Editing a nanobody against a RusA family endodeoxyribonuclease

The target is a RusA family crossover junction endodeoxyribonuclease from Bacteroides sp.

Target sequence: MNEYNFKINPCPAPRMTQSDRWNKRPVVQRYFAFRDELKYLAYLNGCEGIPGTLDAIIFSIPMPKSWSNKKRAEMEGTAHTQTPDLDNLLKAFLDALCPQDSYIHCIGKLKKVWSKEGNIHLKICKNSNVTLH

Starting nanobody, numbered sequentially along the chain: QVQLVESGGGLVQPGGSLRLSCAASGITGRIFFMGWYRQAPGKQRELVARSKSSGSTDYADSVKGRFTISRDNDKSTVYLQMNSLKPEDTAVYYCNIYWFDDNGYLGSESWGQGTQVTVSS

This is the structural model for those sequences.
């Protein structure tokens, strides 16, 4: 299997402080809950690991509830150009599914978009499974 | 090796109560959730109740208000208090955990052997 859709709201990696070891801030609690949930979703979908070459990682960010139905229809699938930053979303994703990400050398498409519901789409390159040799 | 020891099943009259327990041993990391599934003859296994380490709980609609899940994290033990039991609650009840090894990349799922609950007059 080379294509996955994880039904989860994308979560950025936060900046950690020493006090978070004892009294984790809500943002840090959400981050660790996100990592655990994403690991469980990967298990349920038979996603056993992240290879060094990926075709796509697409973060679908839920649209604000304050938007009209017309605006939601217009914005669906369009570029998300606000916080959270794409690099922080990627870091959280890799922290969850890739314990050593130094071997990742290629991501074909990396995007964040507006969407009705949260999702993380992962597409693995068919030839990337050979890199384990 | 992870082992799950279930207890508390049995035969009970309608309206009665039972308390299931499941003790996990051999965990070399942290537990993401502990919970209970059940399977009646000829039916698919279904979630009954689940408790995540975050404290959040999930219940099947058919048991809400009658069943209560709780945990003793110090003993790695989950309990299911079953009140107002009905004949349709008759099933084999399975303890289920998902846990992360300290050295593991992804988590692992473990299941108990099951304990029979029979609600019959």
């Amino acid at each position: 299997m080379n294509e996955y859709n994880f039904k989860i709201n994308p979560c950025p990696a936060p900046r950690m402080t020493q006090s978070d070891r004892w009294n984790k801030r809500p943002v840090v609690q959400r981050y660790f809950a996100f990592r655990d949930e994403l690991k469980y979703l990967a298990y349920l979908n038979g996603c056993e690991g992240i290879p060094g070459t990926l075709d796509a990682i697409i973060f679908s960010i839920p649209m604000p509830k304050s938007w009209s139905n017309k605006k939601r229809a217009e914005m669906e699938g369009t570029a998300h150009t606000q916080t959270p930053d794409l690099d922080n979303l990627l870091k959280a994703f890799l922290d969850a599914l890739c314990p050593q990400d130094s071997y990742i050398h290629c991501i074909g498409k990396l995007k964040k978009v507006w969407s009705k519901e949260g999702n993380i789409h992962l597409k693995i390159c068919k030839n990337s499974n050979v890199t384990l040799h | 090796q992870v082992q799950l020891v279930e207890s508390g099943g049995g035969l009970v009259q309608p309206g009665g109560s039972l308390r299931l327990s499941c003790a996990a041993s051999g965990i070399t990391g942290r537990i993401f959730f502990m919970g209970w599934y059940r399977q009646a003859p000829g039916k698919q296994r279904e979630l009954v109740a689940r408790s995540k380490s975050s404290g959040s709980t999930d219940y099947a609609d058919s048991v809400k208000g009658r069943f209560t899940i709780s945990r003793d994290n110090d003993k790695s033990t989950v309990y299911l208090q079953m009140n107002s039991l009905k004949p349709e609650d008759t099933a084999v009840y399975y303890c289920n955990i998902y846990w992360f090894d300290d050295n593991g990349y992804l988590g692992s799922e473990s299941w108990g052997q099951g304990t029979q609950v029979t609600v019959s007059s």

All structures and binding effects described here come from computer modelling, and none has been measured.

1. What happens when the binder's CDR1 takes the edit phenylalanine 33 to tyrosine? The variant is predicted to bind worse than its parent, the best design so far, which here is the starting nanobody. Phe33 rests against the target's Tyr40, whereas with Tyr33 the model finds no reliable binding arrangement. The only addition is a hydroxyl, so the site may lack room or a partner for a polar tip. Phe33 stays.

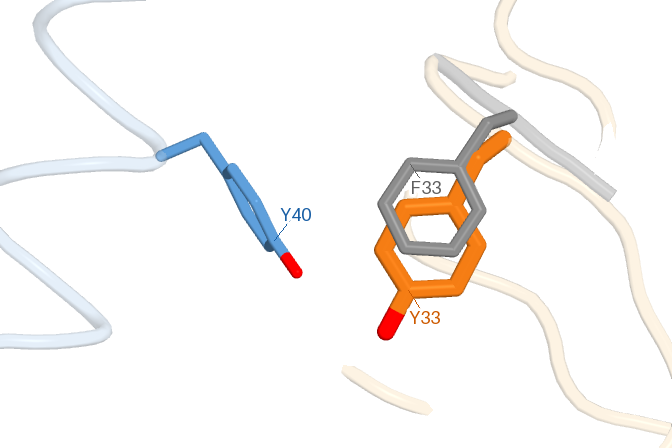
Phenylalanine 33 to tyrosine beside the target's Tyr40, with the old side chain in gray, the new one in orange and target residues in blue. Here and below, any dashes link polar atoms that lie close in one sampled model; the description keeps to bonds found in a majority of the models.

2. How does glutamate 109 to aspartate, in CDR3, fare? It underperforms badly in silico and is dropped. The parent's Glu109 lies against the target's Tyr43 and hydrogen-bonds to it, but the variant cannot be placed on the target with confidence. Aspartate keeps the charge while being one carbon shorter, which suggests that reach matters here.

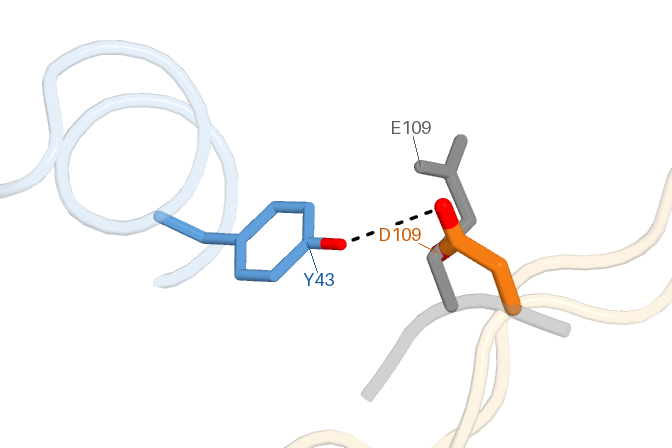
Glutamate 109 to aspartate, with the target's Tyr43.

3. What about phenylalanine 32 to tyrosine in CDR1, together with glutamate 109 to phenylalanine? This is a much poorer predicted binder, and neither edit is kept. In the parent, Phe32 nestles against the target's Asp36, Glu37 and Tyr40, while Glu109 engages Tyr43. The variant has no dependable pose. A phenyl ring cannot reproduce glutamate's hydrogen bond, but the new hydroxyl at position 32 could also be responsible.

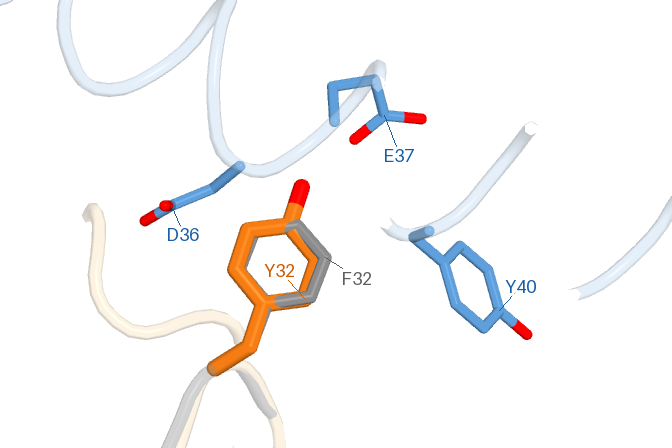
Phenylalanine 32 to tyrosine, overlaid on the parent's pose, with the target's Asp36, Glu37 and Tyr40.

4. What does tyrosine 98 to tryptophan do in CDR3? It is predicted to destabilize the complex severely, so the parent stands. The binder's Tyr98 sits against Tyr40 and Tyr43, two aromatic residues on a target helix. With Trp98, the docking becomes uncertain. Aromatic chemistry suits such neighbours, but the double ring is probably too bulky for the space.

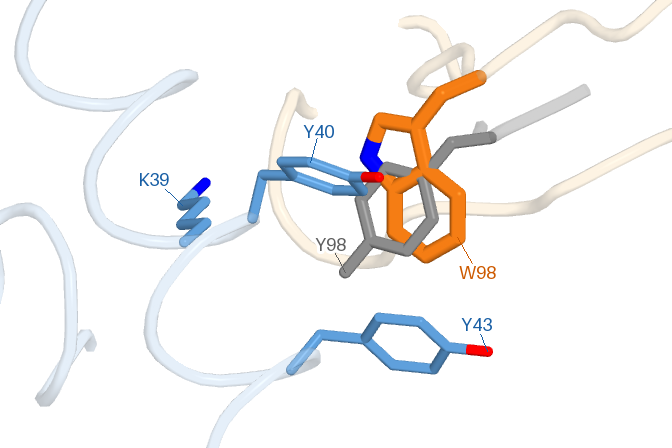
Tyrosine 98 to tryptophan, with the target's Lys39, Tyr40 and Tyr43.

5. How does the design respond to serine 54 to aspartate, in CDR2? The variant outperforms its parent in silico and becomes the new parent. Neither Ser54 nor Asp54 touches the target consistently, although elsewhere the binder's Leu106 gains contact with the target's Ala42. The contacts at the edited site do not explain the gain, which may be an indirect effect of charge or loop shape.

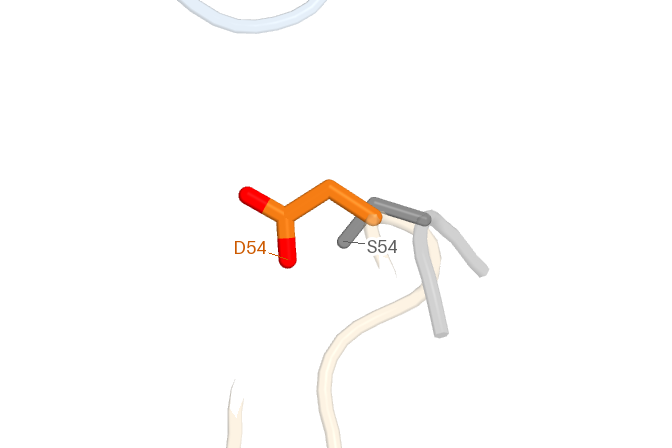
Serine 54 to aspartate, with no target residue near enough to be drawn.

6. With Asp54 in place, what comes of phenylalanine 32 to tryptophan? The variant is predicted to bind far worse and is set aside. Phe32 has a defined seat against the target's Asp36, Glu37 and Tyr40, but the model cannot settle on a complex containing Trp32. The larger ring apparently does not fit the interface as this parent arranges it.

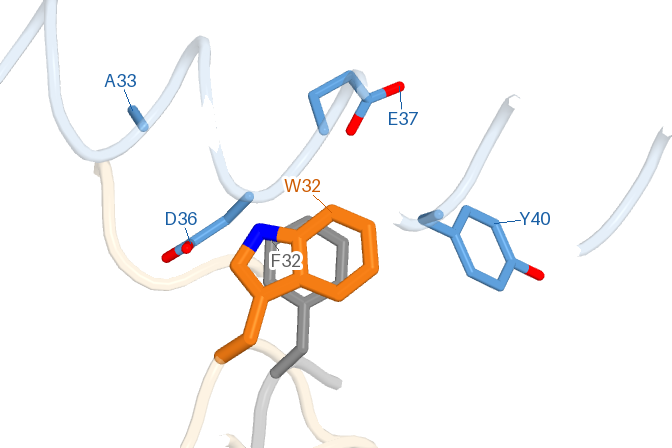
Phenylalanine 32 to tryptophan, with the target's Ala33, Asp36, Glu37 and Tyr40.

7. What if phenylalanine 32 to leucine is paired with glycine 107 to tyrosine, in CDR3? The pair underperforms by a wide margin in silico, leaving the parent unchanged. Leucine removes the flat ring that met the target's Asp36, Glu37 and Tyr40. Tyrosine adds a large side chain where Gly107 only grazed the target's Tyr43. No trustworthy pose emerges, and either lost packing or new crowding could be the cause.

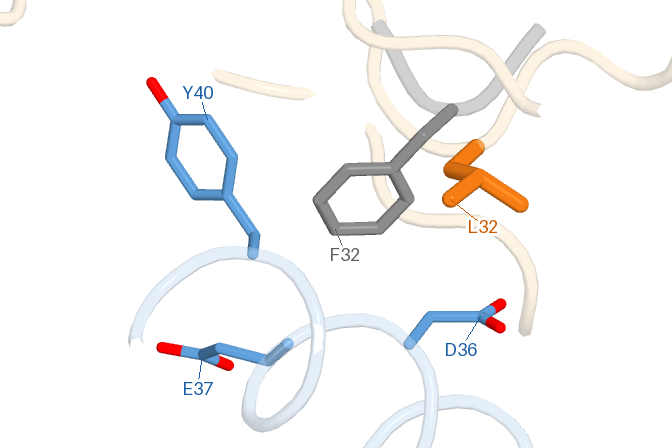
Phenylalanine 32 to leucine, with the target's Asp36, Glu37 and Tyr40.

8. Where does phenylalanine 32 to asparagine lead when combined with phenylalanine 100 to tyrosine, in CDR3? It gives a far poorer predicted binder, and both edits are discarded. The parent's two rings share the target's Asp36, with Phe32 also reaching Glu37 and Tyr40, and Phe100 reaching Lys39. The variant lacks a convincing docked position. Both edits add polarity, and asparagine also gives up much of the packing surface, but their effects cannot be separated.

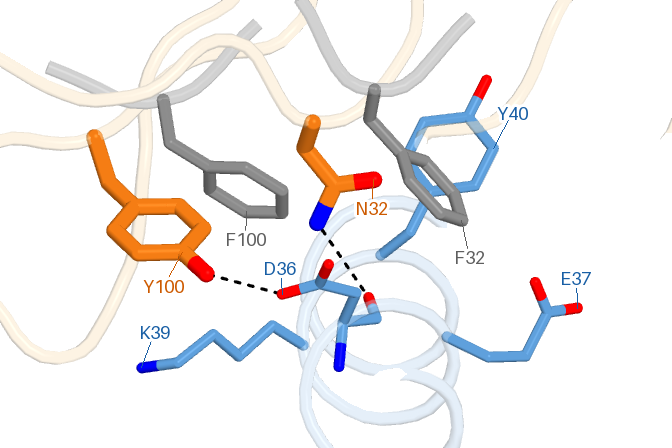
Phenylalanine 32 to asparagine and phenylalanine 100 to tyrosine, with the target's Asp36, Glu37, Lys39 and Tyr40.

9. What results from phenylalanine 32 to tryptophan along with tyrosine 98 to phenylalanine? Together they are predicted to stabilize the complex, and both pass into the new parent. Trp32 keeps contact with the target's Asp36 and Glu37, trades Tyr40 for Ala33, and hydrogen-bonds to Glu37, as its ring NH allows. Phe98 retains the target's Tyr40 and Tyr43 and adds Lys39. Elsewhere, the binder's Asp54 now meets Ala33 and the backbone of its Tyr105 bonds to Lys39, while its Leu106 leaves Lys39 and Ala42. Tryptophan alone fared badly on the same parent in variant 6, so removing the hydroxyl at position 98 seems to permit a fit that accommodates it. What Phe98 would do alone is unknown.

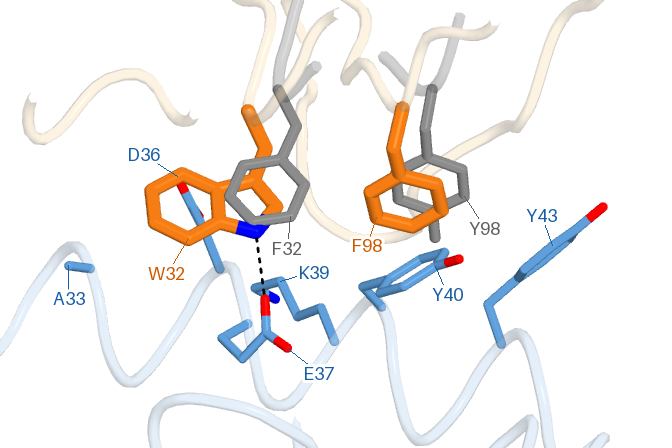
Phenylalanine 32 to tryptophan and tyrosine 98 to phenylalanine, with the target's Ala33, Asp36, Glu37, Lys39, Tyr40 and Tyr43.

10. How do phenylalanine 33 to glutamate and phenylalanine 100 to valine fare together? Predicted binding is far worse, so both phenylalanines remain. Phe33 covers the target's Tyr40 and Phe100 lies along Asp36 and Lys39, but without them the model loses confidence in the pose. Glutamate brings negative charge toward a helix that already carries Asp36 and Glu37, and valine is much shorter than the ring it replaces. Either could plausibly do the damage.

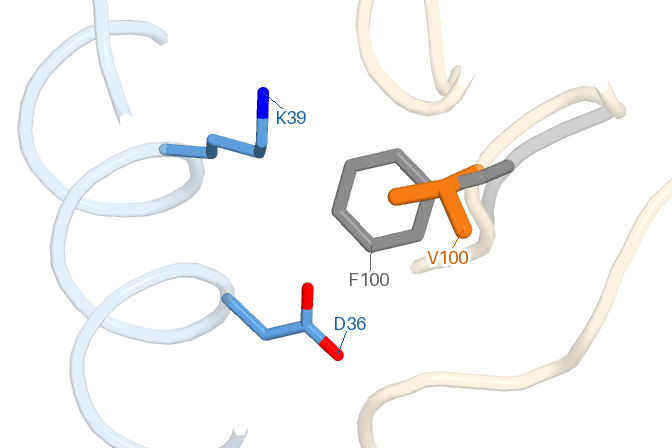
Phenylalanine 100 to valine, overlaid on the parent's pose, with the target's Asp36 and Lys39.

11. What is the effect of glycine 107 to serine? The variant falls far short of its parent in silico and is not kept. Gly107 only brushes the target's Tyr43, yet Ser107 leaves no well-defined complex, so lost contacts hardly account for the result. Glycine can adopt backbone angles that other residues disfavor, and CDR3 may depend on that freedom. This would also fit variant 7, which carried tyrosine here.

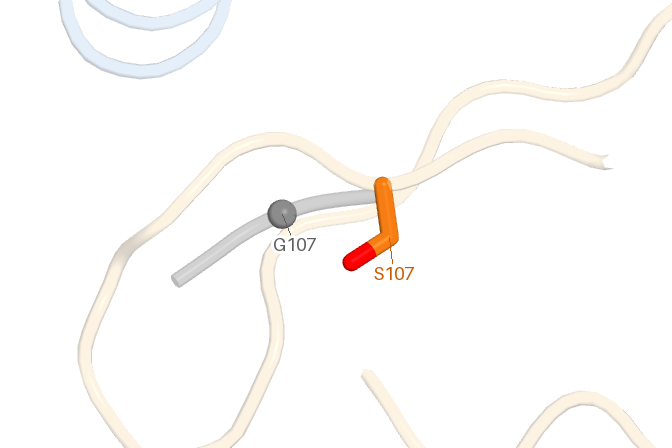
Glycine 107 to serine, overlaid on the parent's pose, with no target residue within drawing range.

12. What follows from arginine 50 to tyrosine in CDR2, plus tyrosine 105 to arginine in CDR3? The combination is predicted to destabilize the complex greatly, and the parent is retained. Arg50 makes only glancing contact with the target's Tyr40. Tyr105 does much more: it lies along the target's Ala96, Leu97, Cys98 and Pro99, hydrogen-bonds to the backbone in that stretch, and uses its own backbone to bond to Lys39. The variant yields no credible pose. Swapping that ring for a flexible, charged chain is a likely cause, though the edit at position 50 may contribute.

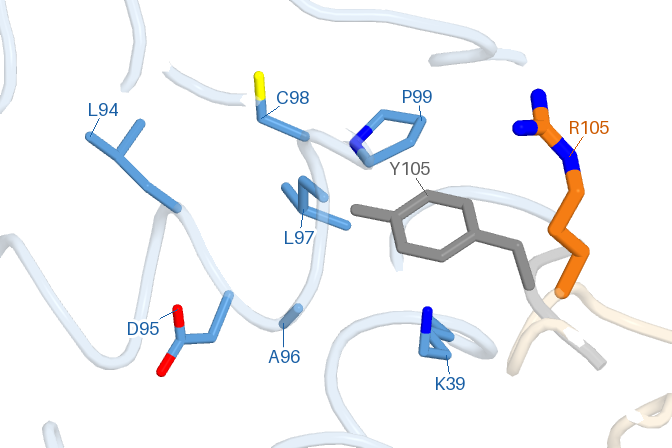
Tyrosine 105 to arginine, overlaid on the parent's pose, with the target's Lys39 and the stretch from Leu94 to Pro99.

13. And leucine 106 to arginine, in CDR3? This variant is a better predicted binder and takes over as parent. Leu106 no longer has any lasting contact with the target, whereas Arg106 hydrogen-bonds to the backbone of Glu48, in a target loop. Arginine's length and hydrogen-bond donors probably let it reach a partner that leucine cannot use. Although Glu48 is acidic, the modelled contact is with its main chain and is not a salt bridge.

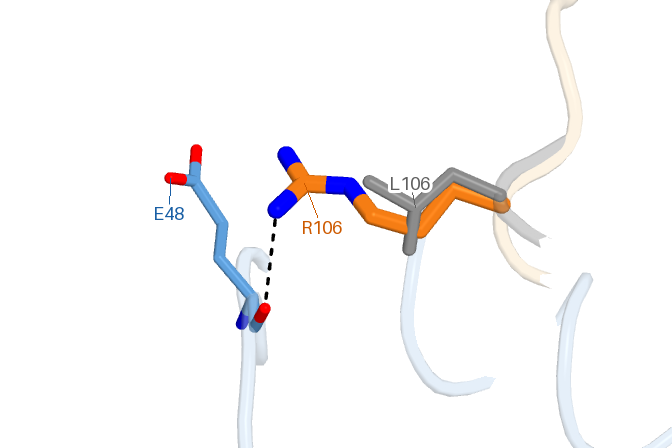
Leucine 106 to arginine, with the target's Glu48.

14. What do phenylalanine 33 to arginine and aspartate 54 to asparagine do together? They underperform heavily in silico, and neither is adopted. Arg33 still lies against the target's Tyr40 and adds a hydrogen bond to it, while Asn54 almost loses the contact Asp54 had with Ala33. The binder's Trp32 shifts toward Tyr40, giving up Ala33 and its bond to Glu37. Its Phe98 loses the target's Lys39, which gains a bond from the backbone of the binder's Gly104. The new hydrogen bonds seem not to repay the disturbance to neighbouring residues, though neither edit can be singled out.

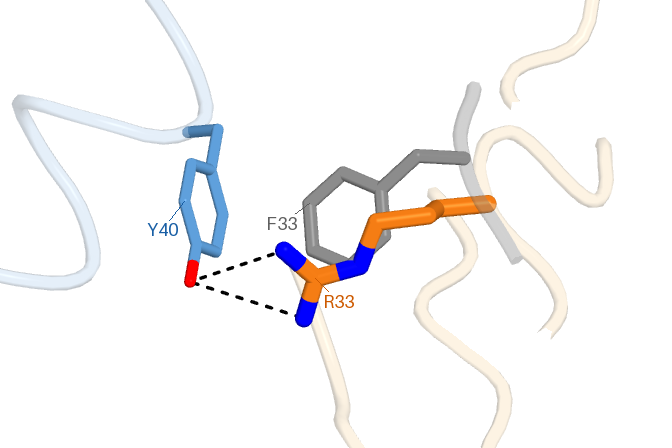
Phenylalanine 33 to arginine, with the target's Tyr40.

15. What happens with phenylalanine 98 to tyrosine and phenylalanine 100 to tyrosine? The variant is predicted to bind much worse, so the parent holds. Tyr98 keeps the target's Tyr40 and Tyr43 but loses Lys39. Tyr100 preserves the packing on Asp36 and Lys39 and adds a hydrogen bond to the Asp36 backbone. The target's Lys39 switches its bond from the backbone of the binder's Tyr105 to that of Gly104, and now lies near the binder's Arg30, a like charge. That repulsion may contribute. So may pairing Tyr98 with Trp32, as in variant 6, which leaves the effect of Tyr100 unresolved.

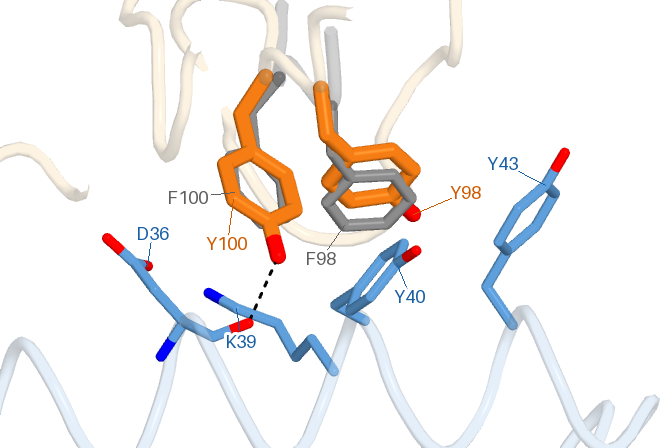
Phenylalanine 98 to tyrosine and phenylalanine 100 to tyrosine, with the target's Asp36, Lys39, Tyr40 and Tyr43.

16. How about tyrosine 105 to histidine with arginine 106 to leucine? The result is a poorer predicted binder, and both edits are dropped. In the parent, Tyr105 rests on the target's Cys98 and Pro99 and bonds through its backbone to Lys39, while Arg106 bonds to the Glu48 backbone. Neither His105 nor Leu106 holds on to the target. Restoring leucine undoes the gain from variant 13, and histidine's smaller ring may cost something further.

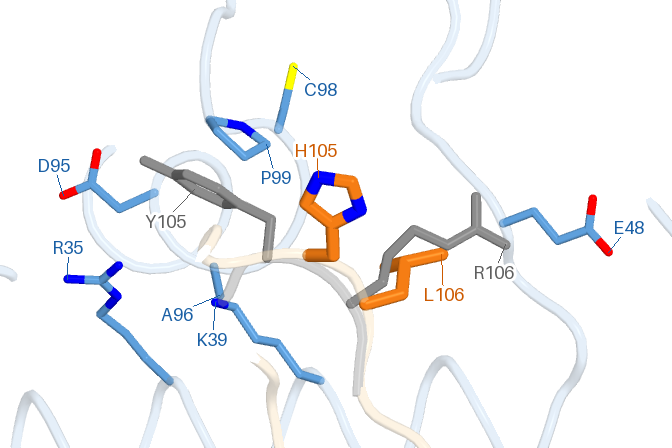
Tyrosine 105 to histidine and arginine 106 to leucine, with target residues including Lys39, Glu48, Cys98 and Pro99.

The best design overall is variant 13, which carries Trp32, Asp54, Phe98 and Arg106. It is predicted to bind far better than the starting nanobody, and its interface is modelled with confidence.

Final sequence: QVQLVESGGGLVQPGGSLRLSCAASGITGRIWFMGWYRQAPGKQRELVARSKSDGSTDYADSVKGRFTISRDNDKSTVYLQMNSLKPEDTAVYYCNIFWFDDNGYRGSESWGQGTQVTVSS

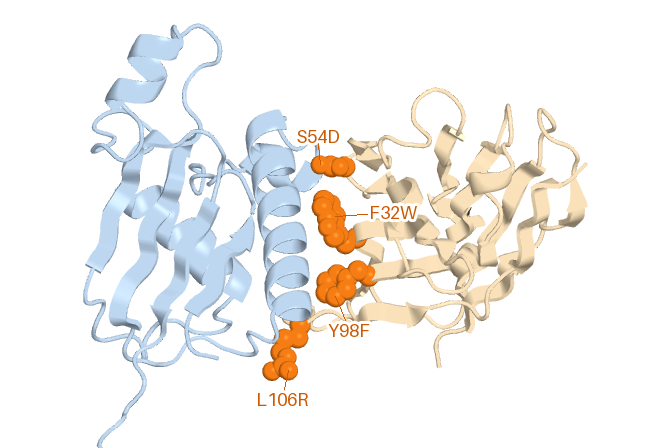
The whole final complex, with the target in pale blue, the binder in pale orange and the side chains that differ from the start as orange spheres.

What does this target want from a binder? The predictions favor aromatic side chains along its helical face from Ala33 to Tyr43. The binder's Trp32 covers Ala33, Asp36 and Glu37, Phe33 meets Tyr40, Phe98 spans Lys39, Tyr40 and Tyr43, and Phe100 lies on Asp36 and Lys39. Tryptophan at position 32 is favored only when position 98 is phenylalanine.

Around these rings, the favored design places polar groups that can reach their partners. The binder's Arg30 and Lys52 form salt bridges with the target's Asp36 and Glu37, respectively, although neither was varied. Its Glu109 hydrogen-bonds to Tyr43, and its Arg106 to the Glu48 backbone. Its Tyr105 supplies a ring for the target's Cys98 and Pro99, and aspartate is preferred to serine at position 54, near the target's Ala33.

The predictions argue against adding a hydroxyl at binder position 33, enlarging the ring at 98, shortening Glu109 or giving Gly107 a side chain. Replacing Phe100 or Tyr105 also looks risky, though those changes were only tried alongside others. Above all, the modelling favors keeping the aromatic packing intact, since variants that gained a hydrogen bond while disturbing it were predicted to bind much worse.